# Reading a minibinder interface: mutants against an archaeal adenylyltransferase

The target is a protein adenylyltransferase from Archaea, or possibly one domain of it. Its binding site combines a helical surface rich in aromatic and aliphatic side chains with a short strand and loops that carry several aspartates.

Target sequence: MSTLEDLDKSKIINLLKTNKDKLKKYYVKQIGIFGSFSRGESTSKSDIDLLIEFEDGKKDYDNYIEVIFFLEKILQRDVDVVTFEALSPYMKSKIIEETHFEKF

The starting design is a helical minibinder of 91 residues: SERAAFINYLISLTEEGREEGVPIQDIVDYAIELAKEQRKKSKDKPFMKKVQKQLEYMRNFLKSLSPEELKASQDLQIDKLLEALRDLRNQ

The two are predicted to dock like this:
């Protein structure tokens, strides 16, 4: 059982806000929450779907993988991380419409 | 160990792919399929799931690069894949 008994969108948002300084250190400009957690359809087995935007010129694999490991640690769940550039044009409009964004 | 043997196999595949000029995105795609198959038969399914997931993180990162960026960074990304595989071997 994780130390977060019932993870939901509000708890994810609070954890991101609490860790804002570390996320900024990895050059994260904003994180979007989408998927089952955004729709209130998550279960105890749901992965967390996140969109990540890095500051201009700061997207590289080292920053990308470091932030993923950090997010998995603080959220105590696997994450499915996508950047805006990896979204298909069709999925992009649908996902952004449901996404809650936290800016840093 | 099963972990080390599988990771060493992926490392060898990656090095062979570099020598043959296989693009990093194709190397990663093939490694993911191998990890999926290993996960089905492995006695250490949690580790093979971790390997599969880390390879999928790299695939998603590569998809975020423009075609020009991807072409220009082939050796760099292969080095990053090898580094990730070596880190997995030490777990």
């Amino acid at each position: 059982m994780s130390t977060l008994e019932d993870l939901d969108k509000s708890k994810i948002i609070n954890l991101l806000k609490t860790n804002k300084d570390k996320l900024k250190k990895y050059y994260v400009k904003q994180i979007g929450i989408f998927g089952s957690f955004s729709r209130g359809e998550s279960t105890s087995k749901s992965d967390i779907d996140l969109l990540i935007e890095f500051e201009d010129g700061k997207k590289d694999y080292d920053n990308y993988i470091e932030v993923i490991f950090f997010l998995e640690k603080i959220l105590q769940r696997d994450v499915d991380v996508v950047t805006f550039e990896a979204l298909s044009p069709y999925m992009k409009s649908k996902i952004i419409e449901e996404t809650h964004f936290e800016k840093f | 160990s099963e972990r080390a043997a599988f990771i060493n196999y992926l490392i060898s595949l990656t090095e062979e792919g570099r020598e043959e000029g296989v693009p990093i995105q194709d190397i990663v795609d093939y490694a993911i399929e191998l990890a999926k198959e290993q996960r089905k038969k492995s006695k250490d399914k949690p580790f093979m799931k971790k390997v599969q997931k880390q390879l999928e993180y790299m695939r998603n990162f590569l998809k975020s690069l423009s075609p020009e960026e991807l072409k220009a960074s082939q050796d760099l990304q292969i080095d990053k894949l090898l580094e990730a595989l070596r880190d997995l071997r030490n777990q």

All structures and binding effects described here are computed predictions, and none is a measurement.

The binder meets the target through K53, Y57, M58, F61 and S64 on helix 3, and K80 and E83 on helix 4. Each mutant is built from and compared with the current lead, the best design so far, which at first is the starting design.

## 1. Y57F and M58I

What happens when Y57F removes a hydroxyl and M58I puts a branched side chain beside it?

Prediction: The mutant is a far poorer predicted binder. In the current lead, binder Y57 rests against target I65, I68 and E72, and hydrogen-bonds to E72, to the backbone of V79 and, through its own backbone, to Y64. Binder M58 touches target Y61. The mutant has no reliably modelled position on the target, and the two mutations' effects cannot be separated.

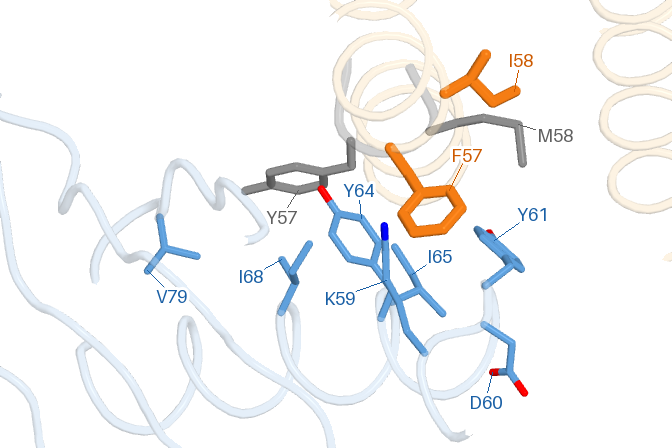
Y57F and M58I near target Y61, Y64, I65 and I68, with old side chains gray, new ones orange and target residues blue. In every panel, a dashed line is a polar contact in that particular model; a bond that most other predictions lack is treated as absent in the text.

## 2. Y57S

How does Y57S fare, keeping a hydroxyl but no ring?

Prediction: Predicted affinity is much lower, and the binder's placement becomes uncertain. Serine is probably too short to cover target I65 and I68 as the tyrosine ring does.

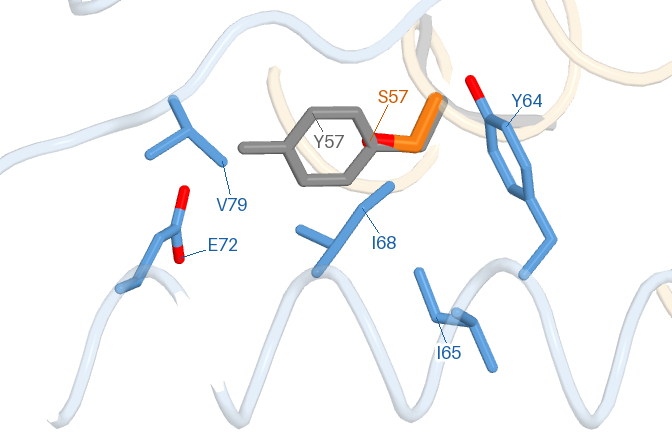
Y57S beside target Y64, I65, I68, E72 and V79.

## 3. F61L

One turn further along helix 3, what does the aromatic-to-aliphatic mutation F61L do?

Prediction: This mutant comes out far behind in the prediction. Binder F61 nestles against target D60, Y61 and Y64, whereas leucine yields no convincing complex. Both side chains are hydrophobic, so the target's tyrosines may need the broad, flat face of a ring.

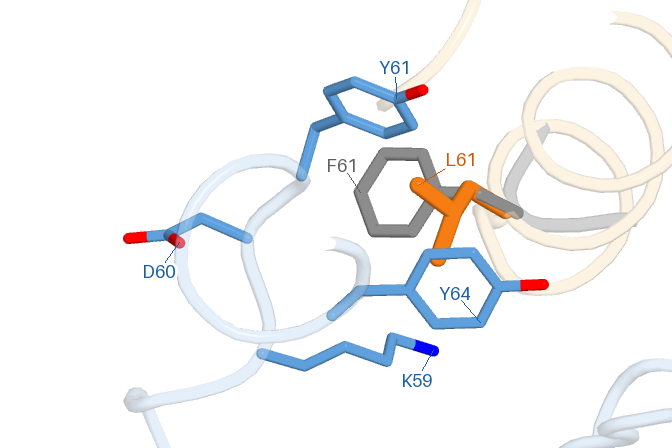
F61L, laid onto the current lead's pose, with target K59, D60, Y61 and Y64.

## 4. Y57I and F61M

What if Y57I and F61M exchange both rings for other hydrophobic side chains?

Prediction: The modelled interaction gets much weaker, with no dependable binding arrangement. The binder gives up one ring against target I65 and I68 and another against target Y61 and Y64. Either loss could be responsible.

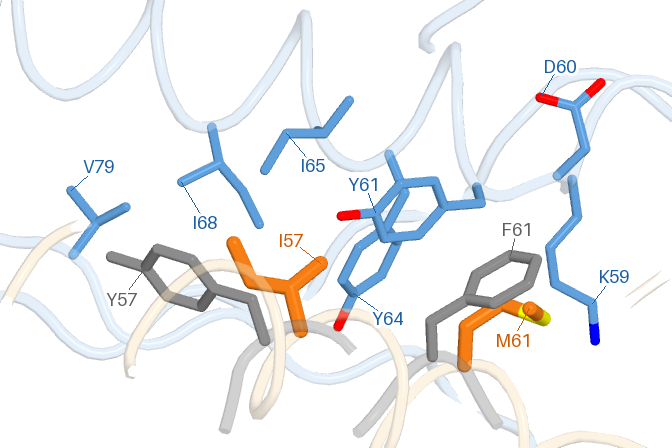
Y57I and F61M among target Y61, Y64, I65 and I68.

## 5. M58I and F61Y

What follows when M58I is paired with F61Y, which keeps the ring and adds a hydroxyl?

Prediction: The pair is far inferior by the score. Binder M58 and F61 both touch target Y61 in the current lead, and the mutant cannot be placed with confidence. The hydroxyl may be hard to accommodate, or the branched isoleucine may fit poorly, so this result does not rule out tyrosine alone.

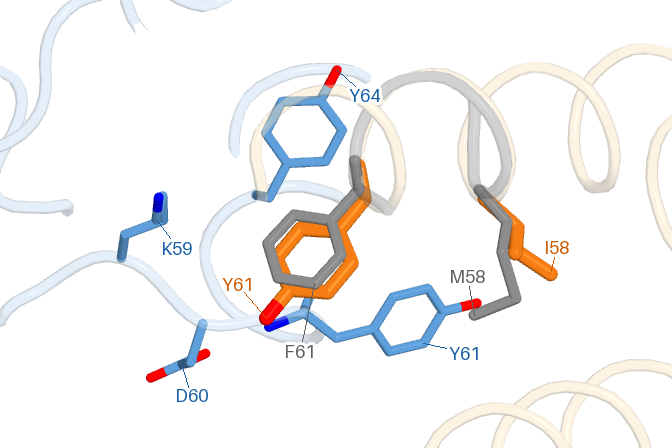
M58I and F61Y beside target K59, D60, Y61 and Y64.

## 6. Y57V

How does a small hydrophobic side chain, introduced by Y57V, compare with tyrosine?

Prediction: It makes a much poorer predicted binder, with no trustworthy model of the complex. Valine matches the nonpolar character of target I65 and I68, but probably lacks the reach and shape of a ring.

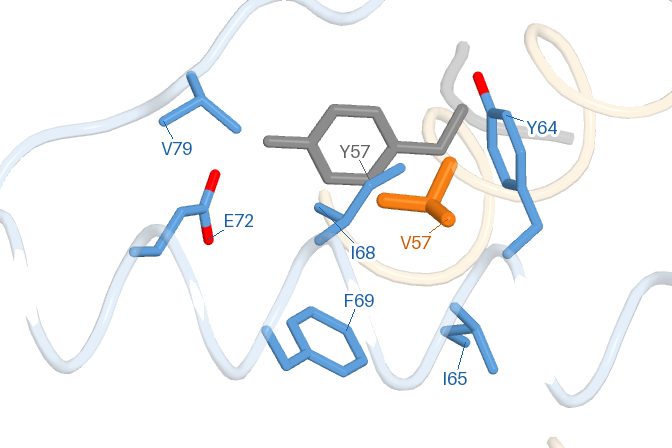
Y57V with target Y64, I65, I68, F69 and E72.

## 7. F61G

What is the effect of F61G, which removes the side chain altogether?

Prediction: Predicted affinity is far lower, and no clear binding mode emerges. Glycine offers nothing to fill the space against target D60, Y61 and Y64, and its flexibility may also loosen helix 3.

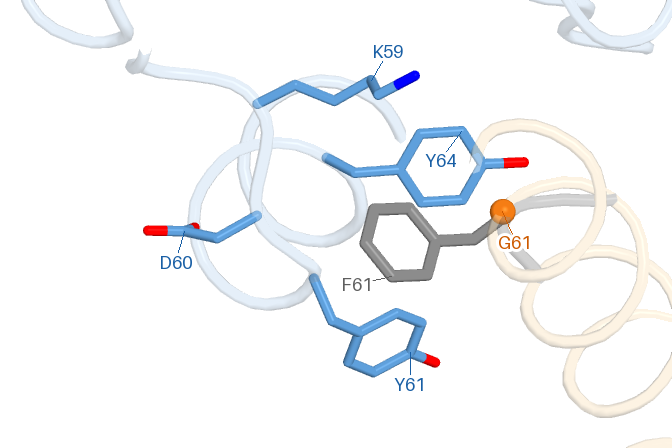
F61G, superimposed on the current lead's pose, near target D60, Y61 and Y64.

## 8. F61W

And if F61W enlarges the ring system?

Prediction: The mutant comes out about level in the prediction. Binder W61 keeps the contacts with target D60, Y61 and Y64 and adds K59, while binder Y57 loses its hydrogen bond to the backbone of target V79. Gain and loss may cancel. The result supports a preference for aromatic shape here, but the current lead keeps F61.

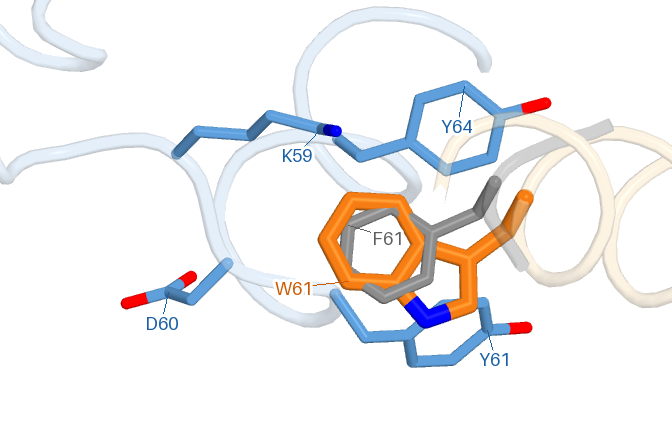
F61W against target K59, D60, Y61 and Y64.

## 9. M58L and K80I

What comes of combining M58L on helix 3 with K80I on helix 4?

Prediction: The modelled interaction gets far weaker. Both original residues lean on target Y61, and binder K80 forms a salt bridge with target D62. The mutant's position is unresolved. Isoleucine cannot make that salt bridge, which is a plausible cause, though leucine's different shape could matter too.

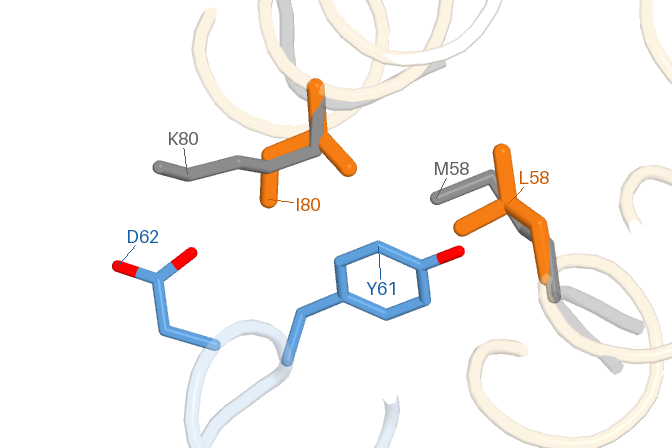
M58L and K80I beside target Y61 and D62.

## 10. S64H

Near the end of helix 3, how does S64H affect the design?

Prediction: By the score, the mutant is greatly inferior. Binder S64 hydrogen-bonds to target K59 through both its backbone and its side chain, while histidine gives no reliable complex. The larger residue may crowd this spot or spoil the bonding geometry.

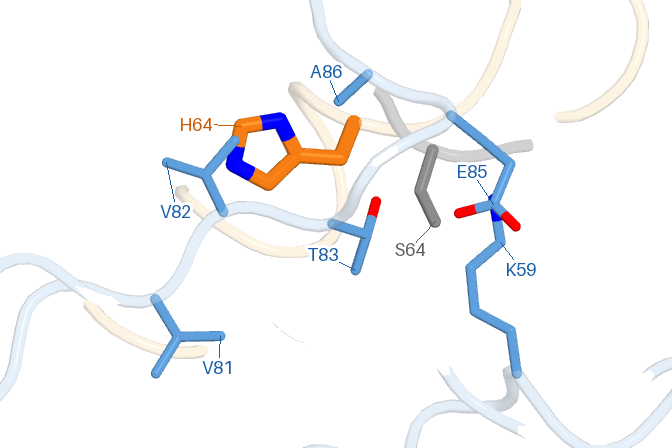
S64H with target K59, V81, T83, E85 and A86.

## 11. K53R

What changes when K53R swaps one positive side chain for another?

Prediction: The mutant is a better predicted binder. Binder K53 forms salt bridges with target D47 and D80. R53 instead pairs with target D78 and D80, lies against D78 and hydrogen-bonds to the backbone of V79. Arginine's broad guanidinium group can engage several acceptors at once, which likely suits this acidic patch. K53R is carried forward into the current lead.

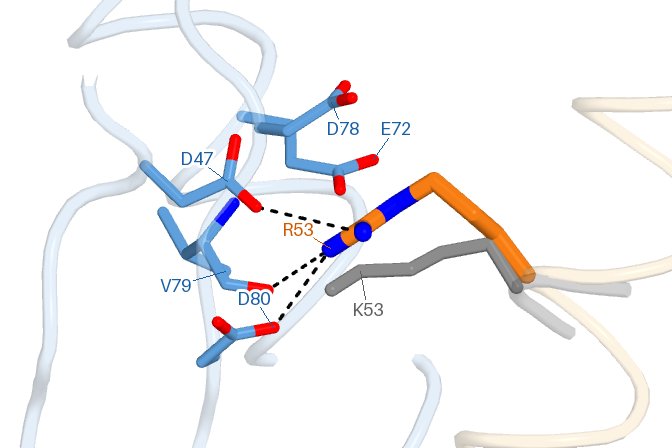
K53R among target D47, E72, D78, V79 and D80.

## 12. F61L and L65I

With R53 in place, what does F61L do alongside the loop mutation L65I?

Prediction: The combination comes out well behind in the prediction, a large drop, and has no settled placement. Binder L65 only grazes target K59, whereas binder F61 sits against target D60, Y61 and Y64. Since F61L alone has a similar effect in mutant 3, it is the likelier cause.

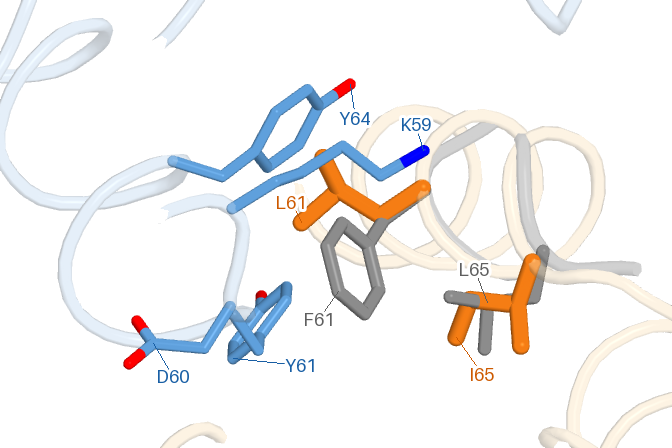
F61L and L65I, laid onto the current lead's pose, near target K59, D60, Y61 and Y64.

## 13. Q54R

What about Q54R, which puts a second arginine next to binder R53?

Prediction: Predicted affinity is higher. Glutamine and arginine both rest on target F69, so that contact does not explain the gain. The added positive charge may complement the generally acidic site. Q54R joins K53R in the current lead.

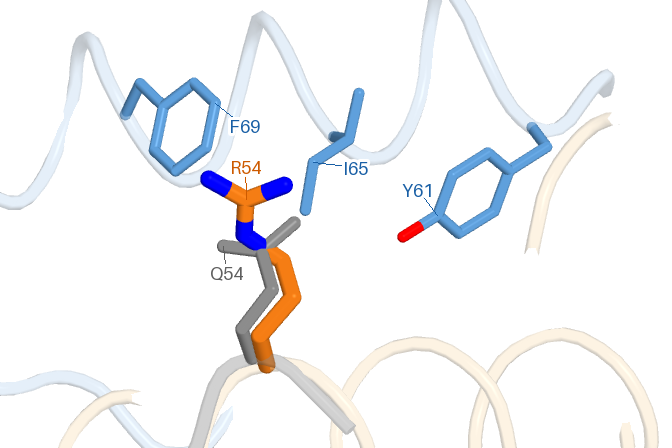
Q54R beside target Y61, I65 and F69.

## 14. R53V and L65P

How does the design respond to R53V together with L65P in the loop?

Prediction: It becomes a far poorer predicted binder. In the current lead, binder R53 forms salt bridges with target D47, D78 and D80 and bonds to the backbone of V79, while binder L65 just brushes target K59. The mutant lacks a credible bound arrangement. Valine cannot pair with the aspartates and proline may redirect the loop, but their shares of the loss are unknown.

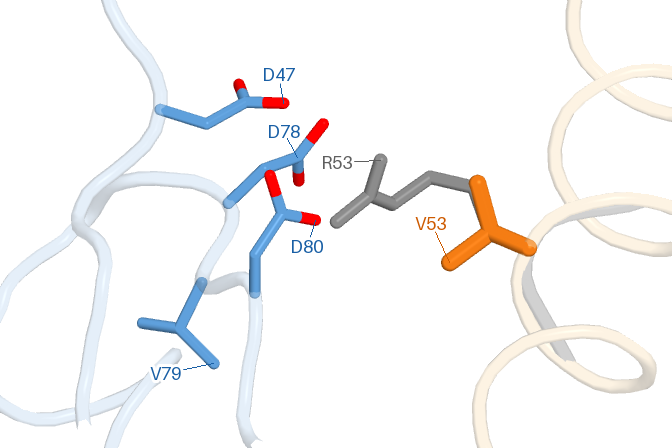
R53V, overlaid on the current lead's pose, with target D47, D78, V79 and D80.

## 15. R53N

What does R53N do, offering a polar but uncharged side chain?

Prediction: The modelled interaction gets much weaker. Binder N53 makes a hydrogen bond to target D78, but the salt bridges and the bond to the backbone of target V79 are gone. Polarity alone seems insufficient, and the position probably needs both length and positive charge.

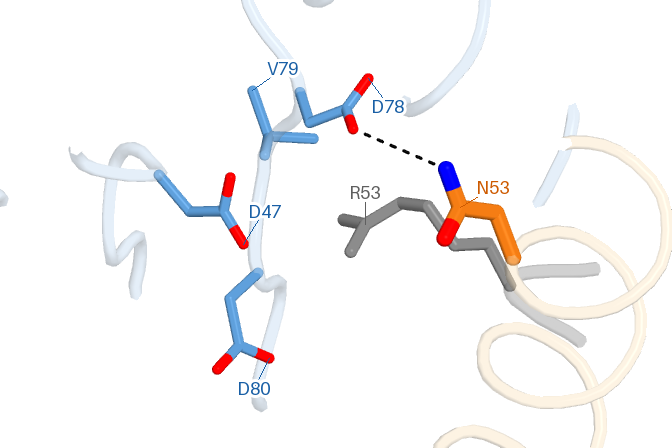
R53N facing target D47, D78, V79 and D80.

## 16. F61V

Where does F61V, with its compact branched side chain, leave the design?

Prediction: It is far inferior by the score, and its binding mode is uncertain. Valine probably cannot span target D60, Y61 and Y64 as phenylalanine and tryptophan do.

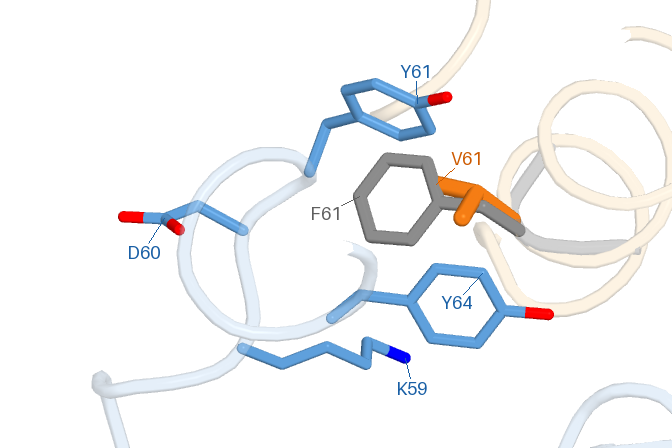
F61V, placed on the current lead's pose, beside target D60, Y61 and Y64.

## 17. Y57H and K63V

What results from Y57H, a smaller polar ring, combined with K63V further along helix 3?

Prediction: This mutant comes out ahead in the prediction. Binder H57 still lies against target I65 and I68, though it gives up tyrosine's contacts with target Y64 and E72. Binder K63 skims target E85 and A86, and V63 skims only A86.

These contacts do not account for the gain, and neither mutation is tested alone. They do suggest that the hydrogen bond to target E72 is dispensable when a suitable ring covers the isoleucines. Both mutations enter the current lead.

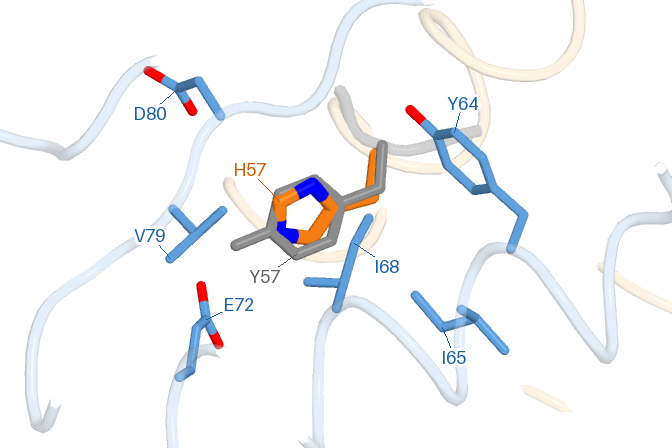
Y57H with target Y64, I65, I68, E72 and V79.

## 18. R54H and F61I

What happens when R54H and F61I are made together on helix 3?

Prediction: Predicted affinity is much lower. In the current lead, binder R54 lies along target I65 and F69, and binder F61 meets target D60, Y61 and Y64. The mutant cannot be positioned reliably. Losing the phenyl ring fits the earlier pattern, but R54H may contribute as well.

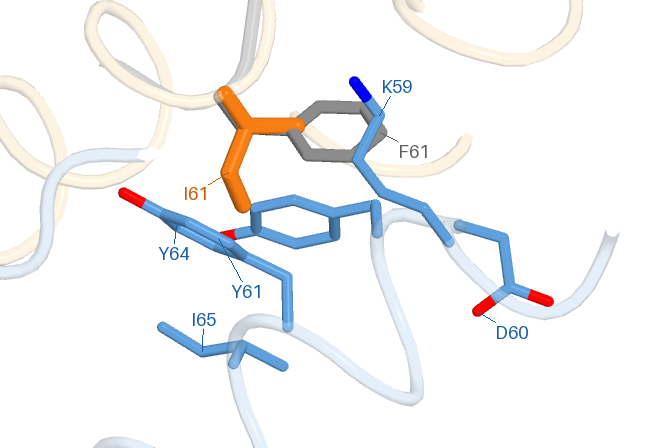
F61I, laid onto the current lead's pose, near target D60, Y61, Y64 and I65.

## The final design

The best design is mutant 17, which carries K53R, Q54R, Y57H and K63V. It is a far better predicted binder than the starting design, and its interface is modelled with confidence.

Final sequence: SERAAFINYLISLTEEGREEGVPIQDIVDYAIELAKEQRKKSKDKPFMKKVQRRLEHMRNFLVSLSPEELKASQDLQIDKLLEALRDLRNQ

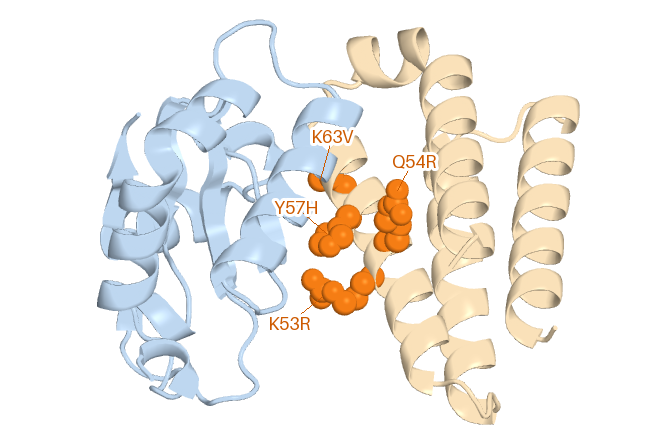
The whole final complex, with the target pale blue, the binder pale orange and side chains that differ from the start shown as orange spheres.

## What this target wants from a binder

The predictions favor a helix that brings positive charge to the acidic patch and rings to the helical surface. At binder position 53 they prefer arginine to lysine, and strongly to asparagine. In the final model, R53 forms salt bridges with target D47, E72, D78 and D80 and bonds to the backbone of V79. Arginine is also favored over glutamine at binder position 54, along target I65 and F69.

Binder position 57 does best with a polar ring over target I65 and I68, either tyrosine or, in company with V63, histidine. Binder position 61 takes phenylalanine or tryptophan against target Y61 and Y64. Every mutant with a small or aliphatic residue at either position is a far poorer predicted binder.

Around this core, the predictions favor the small, hydrogen-bonding binder S64 over histidine beside target K59. They also favor keeping binder M58 on target Y61 and binder K80 paired with target D62, although the evidence for those two positions comes only from double mutants.